The target is endoribonuclease YbeY from a candidate division WOR-3 bacterium.

Target sequence: MIKAMLPGRPLSQKLLKPTKKKVKVNIFGIKNGKLKKEITKLINQILKKEKIKTKELNLIICDDEFIKKLNRKFLKRNYPTDVLAFNFDKDFLGEIYVSKDQALKQAKEDKVKYTYRLKYLILHGLFHLLSYSHSEMERLIVKYL

Starting antibody Fv, with heavy and light chains each numbered sequentially: VH: EVQLVESGGGLVQPGGSLRLSCAASGLTLSSQFMRWVRQAPGKGLEWVSLITNSGVTDYADSVKGRFIISRHNSKNILYLQMNSLRAEDTAVYFCARLYGALGSDVWGQGTAVTVSA VL: DIQLTQSPSFLSASVGDRVTITCRASQGGLFEAAWYQQKPGRAPKLLIYAASNLASGVPSRFSGSGSGTVFTLTISSLQPEDFATYYCQQNYKFIATFGQGTKLEIK

All structures and binding effects here come from computation, not measurement.

Are heavy Ser31Leu and Asp58Tyr, with light Leu30Phe and Lys93Tyr, predicted to help or hurt binding?

Result: They hurt, and the design has no reliable pose. In the starting design, heavy Asp58 in CDR-H2 forms a salt bridge with the target's Lys73, which tyrosine cannot keep. Light Leu30 and Lys93 both rest on the target's Phe66, where larger rings may crowd each other.

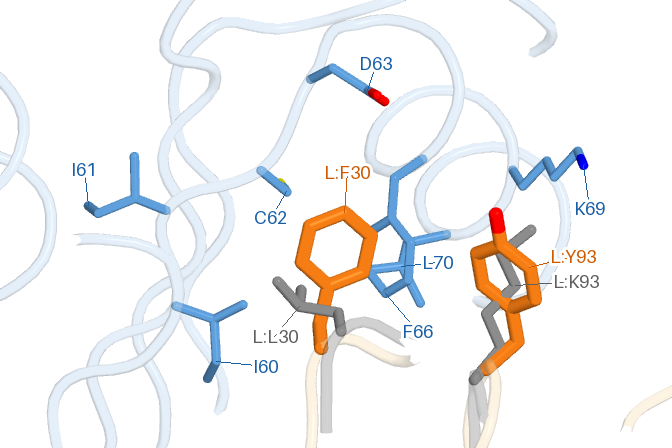
Light Leu30Phe and Lys93Tyr near the target's Ile60, Phe66 and Lys69, with old side chains gray, new ones orange and target residues blue. Dashes in these pictures mark polar contacts in a single prediction; only those that persist from model to model count as bonds in the text.

Do heavy Gly100His and light Phe31Val help or harm modelled binding?

Result: They harm it, leaving the placement uncertain. Heavy Gly100 in CDR-H3 grazes the target's Asn58, Phe88, Phe92 and Glu95, perhaps with little room for a ring. Valine in CDR-L1 offers less surface than light Phe31, which covers the target's Ile60, Phe66 and Tyr97.

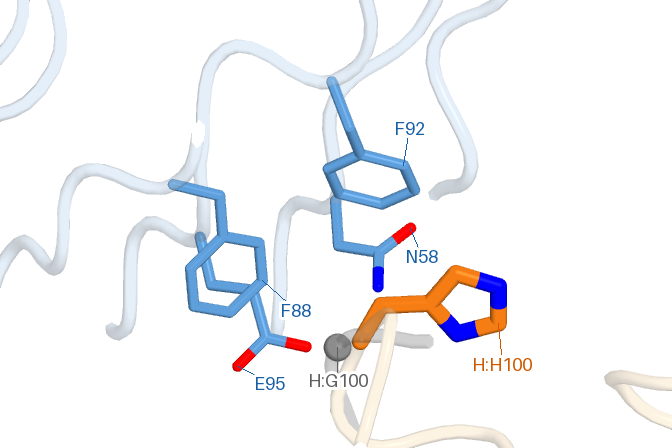
Heavy Gly100His beside the target's Asn58, Phe88, Phe92 and Glu95.

Is a design with heavy Leu50Phe, Asn53Glu, Val56Ile and Arg97Tyr predicted to be the better binder?

Result: No, it is predicted worse, with no dependable pose. The substitutions enlarge two CDR-H2 side chains lying against the target's Phe74 and replace a hydrogen-bond donor to its Asn87 backbone. They also remove heavy Arg97's salt bridge to the target's Asp89. Any of these could contribute.

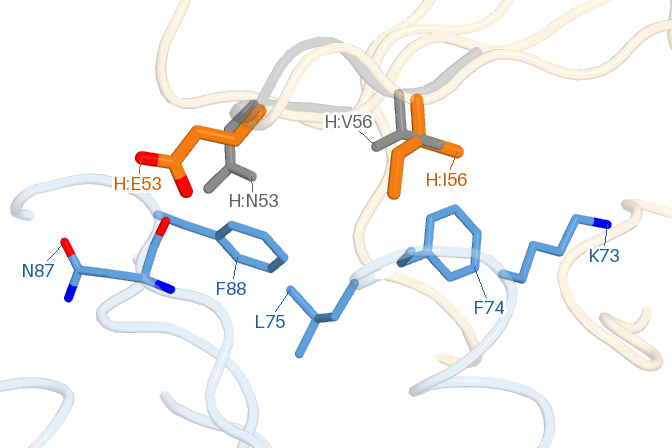
Heavy Asn53Glu and Val56Ile, laid onto the earlier design's pose, near the target's Phe74 and Asn87.

Does heavy Gly100Arg, with light Leu30Ile, Phe31Trp and Tyr92Val, strengthen predicted binding?

Result: No, it gets weaker, and the pose is unresolved. Arginine adds bulk at heavy 100, while light 30 and 31 change shape over the target's hydrophobic Ile60 and Phe66. Poor fit is plausible but unconfirmed.

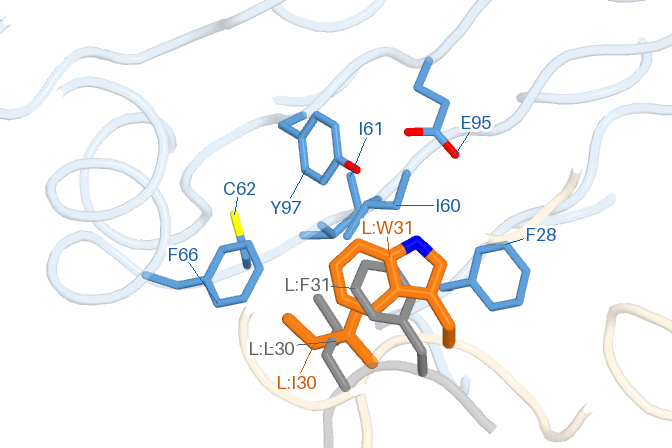
Light Leu30Ile and Phe31Trp near the target's Phe28, Ile60, Phe66 and Tyr97.

Are heavy Tyr99His, Gly100Asn and Ala101Gly, with light Tyr92Phe, a predicted gain, loss or neutral change?

Result: A loss, without a trustworthy pose. This rewrites the CDR-H3 stretch where heavy Tyr99 leans on the target's Phe92 and the heavy Ala101 backbone bonds to its Glu95. Moving the flexible glycine may alter the loop's shape.

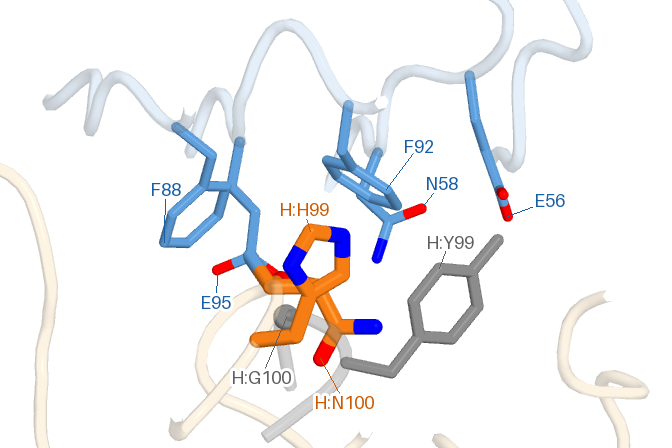
Heavy Gly100Asn and Tyr99His near the target's Asn58, Phe92 and Glu95.

Do heavy Phe33Trp and Leu102Asn disrupt the modelled association?

Result: No, they promote it greatly, and this design becomes the running best. In CDR-H1, the larger ring of heavy Trp33 keeps the target's Phe86 and Phe88 and also reaches Phe74, filling out an aromatic cluster. In CDR-H3, heavy 102 trades packing on the target's Phe28 for a hydrogen bond to Asn58. Light Asn53 also gains a bond to the target's Asn26. The two substitutions share the credit.

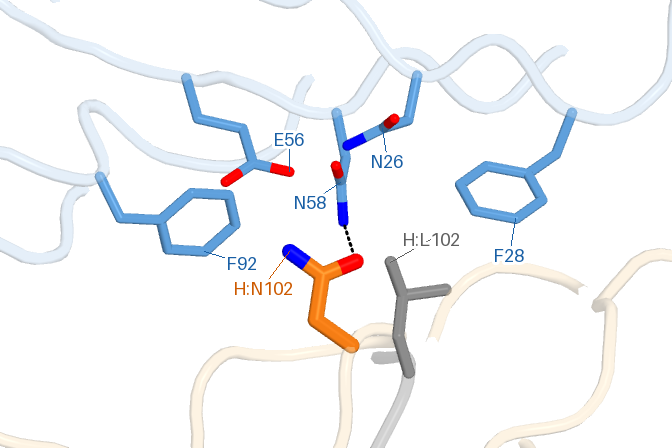
Heavy Leu102Asn near the target's Asn26, Phe28 and Asn58.

Are heavy Ser31Ala and light Ile95Thr expected to help or hurt binding?

Result: Neither, so the running best stays. Both sit at the margin: heavy 31 only brushes the target's Phe88 with either side chain, and light 95 loses a faint touch on its Lys73.

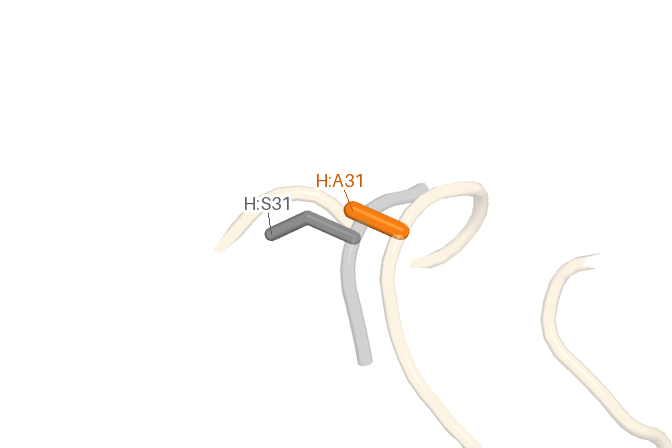
Heavy Ser31Ala, with no target residue close enough to be drawn.

Do heavy Leu98Ile and light Lys93Leu help or harm predicted binding?

Result: They help greatly, and both are carried forward. Light Lys93 in CDR-L3 holds a positive charge near the target's Lys69. Leucine probably relieves that repulsion while keeping the packing on the target's helical Phe66, Lys69 and Leu70. Its backbone now bonds to the target's Lys73, and light Tyr92 bonds to Lys69. Heavy 98 merely skims the target's Phe88 either way, making light 93 the likelier cause, though it is not tested alone.

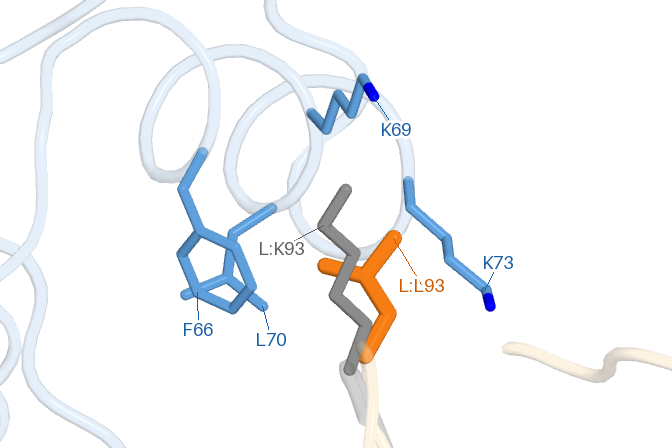
Light Lys93Leu beside the target's Phe66, Lys69, Leu70 and Lys73.

Is a design with heavy Gln32Ser and Ala101Ser, plus light Glu32Pro and Ile95Val, predicted to bind better?

Result: Yes, and it becomes the running best. Heavy Ser32 turns a faint contact with the target's Asp89 into a hydrogen bond. Heavy Ser101 keeps the backbone bond to the target's Glu95 and adds hydroxyl bonds to Glu95 and Tyr97. Light Pro32 lays a nonpolar ring on the target's Phe28, which glutamate scarcely reaches, while light 95 stays peripheral. Their separate shares are unknown.

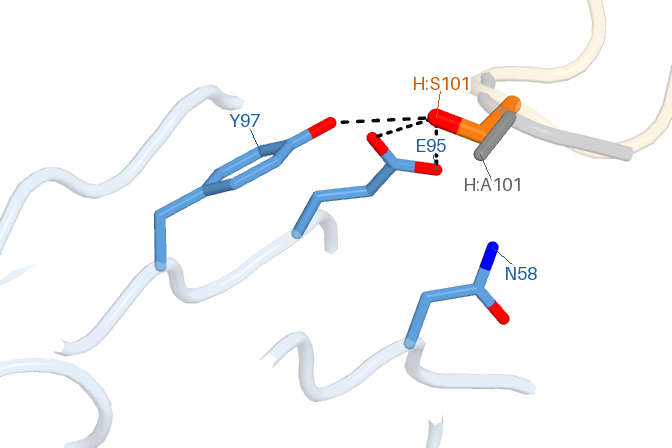
Heavy Ala101Ser near the target's Asn58, Glu95 and Tyr97.

Do heavy Asn102Gly and Ser104Phe strengthen modelled binding?

Result: No, it weakens, and neither is kept. Glycine gives up the bond to the target's Asn58, and heavy Phe104, like the serine, finds no lasting partner. Heavy Ser32's bond to the target's Asp89 also goes, suggesting a shift beyond the substituted sites.

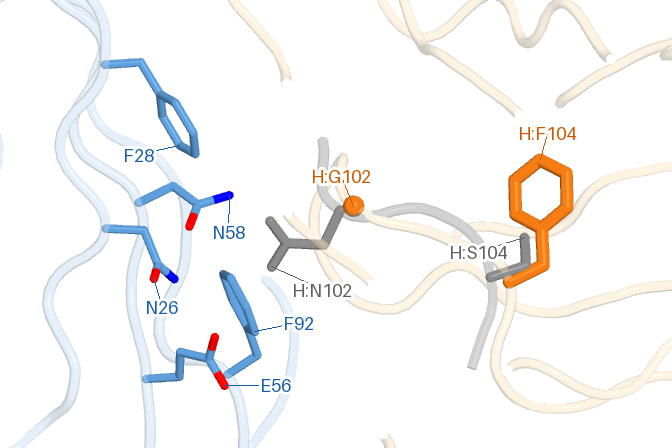
Heavy Asn102Gly and Ser104Phe, with the target's Phe28, Glu56 and Asn58.

Are heavy Ile98Leu and light Phe31Thr a predicted gain, loss or neutral change?

Result: Neutral, and the running best stands. Heavy 98 remains marginal. Light Thr31 keeps contact with the target's Phe28 but loses Ile60 and Tyr97, while heavy Leu50 regains packing on its Phe74. The aromatic ring at light 31 seems dispensable in this setting.

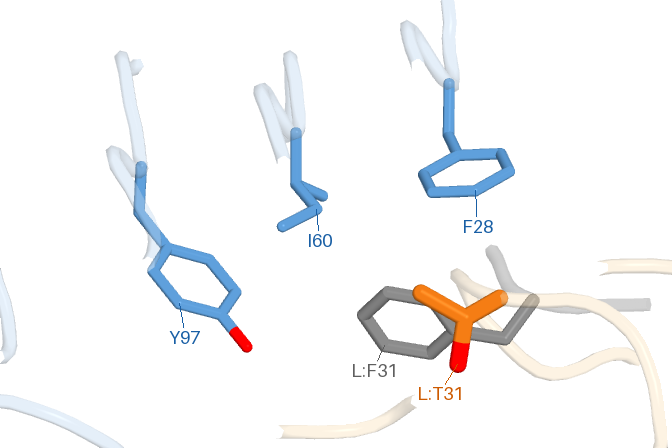
Light Phe31Thr near the target's Phe28, Ile60 and Tyr97.

Do heavy Asn102Leu and light Asn53Lys disrupt the predicted association?

Result: No, it is about the same, and neither is adopted. Heavy Leu102 replaces the hydrogen bond with packing on the target's Phe28, Glu56, Asn58 and Phe92. In CDR-L2, light Lys53 still bonds to the target's Asn26. Packing can apparently stand in for the polar contact at heavy 102.

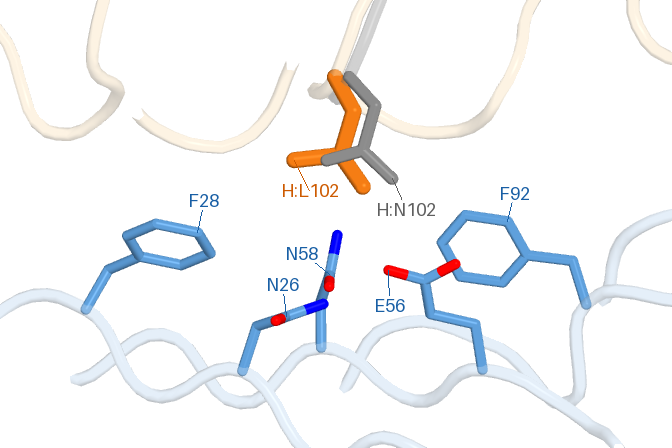
Heavy Asn102Leu, with the old binder laid onto the new pose, near the target's Phe28, Glu56, Asn58 and Phe92.

Are heavy Tyr99Ile and Asn102Ile expected to help or hurt binding?

Result: They hurt, so both are dropped. Heavy Ile99 still meets the target's Phe92 but lacks the hydroxyl that bonds to Glu56. Heavy Ile102 hardly reaches the target's Asn58 and Glu95, perhaps because it branches closer to the backbone than leucine. Heavy Ser101 also loses its bond to the target's Tyr97.

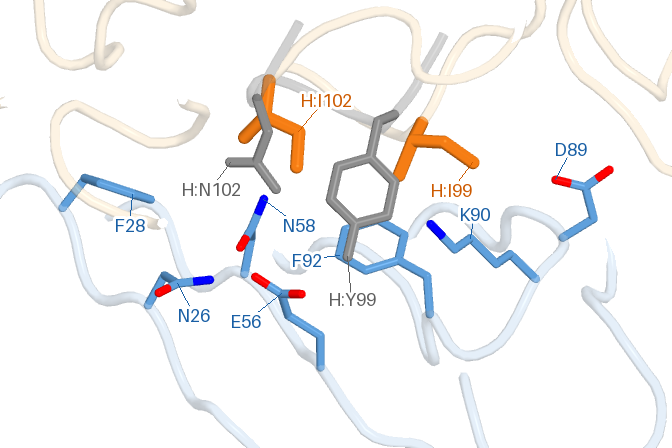
Heavy Asn102Ile and Tyr99Ile near the target's Glu56, Asn58 and Phe92.

Do heavy Arg97Glu and Asn102Trp help or harm modelled binding?

Result: They harm it greatly, and the running best stays. Glutamate breaks the salt bridge to the target's Asp89 and brings a like charge instead. Heavy Trp102 packs on the target's Phe28, Asn58 and Ile60, but heavy Ser32 and Ser101 lose their bonds to its Asp89 and Tyr97. Charge reversal, bulk or both may be responsible.

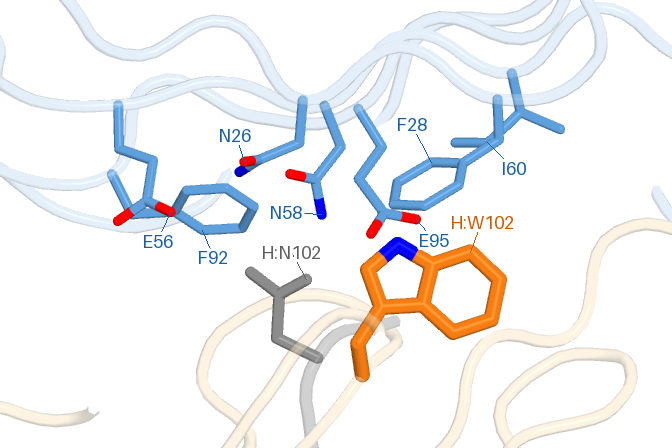
Heavy Asn102Trp near the target's Phe28, Asn58 and Ile60.

The best design overall carries heavy Gln32Ser, Phe33Trp, Leu98Ile, Ala101Ser and Leu102Asn, with light Glu32Pro, Lys93Leu and Ile95Val. It is predicted to bind far better than the start, with a confidently modelled interface.

Final sequence: VH: EVQLVESGGGLVQPGGSLRLSCAASGLTLSSSWMRWVRQAPGKGLEWVSLITNSGVTDYADSVKGRFIISRHNSKNILYLQMNSLRAEDTAVYFCARIYGSNGSDVWGQGTAVTVSA VL: DIQLTQSPSFLSASVGDRVTITCRASQGGLFPAAWYQQKPGRAPKLLIYAASNLASGVPSRFSGSGSGTVFTLTISSLQPEDFATYYCQQNYLFVATFGQGTKLEIK

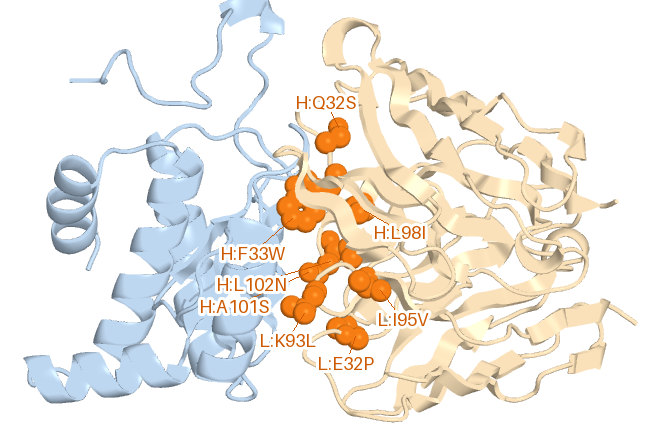
The whole final complex, with the target pale blue, the binder pale orange and side chains that differ from the start as orange spheres.

The predictions favor a binder that covers this target's hydrophobic patches and pairs with the polar groups between them. They favor a large aromatic at heavy 33 against the target's Phe74, Phe86 and Phe88, a nonpolar residue at light 32 against its Phe28, and uncharged leucine at light 93 beside its Phe66 and Lys69.

Among polar contacts, they favor heavy Arg97 and Ser32 for the target's Asp89, heavy Asp58 for its Lys73, heavy Tyr99 for its Glu56, and heavy Ser101 for its Glu95 and Tyr97. Heavy 102 accommodates asparagine or leucine.

The predictions argue against like charges near the target's Lys69 or Asp89, replacing heavy Gly100, and glycine, isoleucine or tryptophan at heavy 102. Each preference is an inference from substitutions made in combination.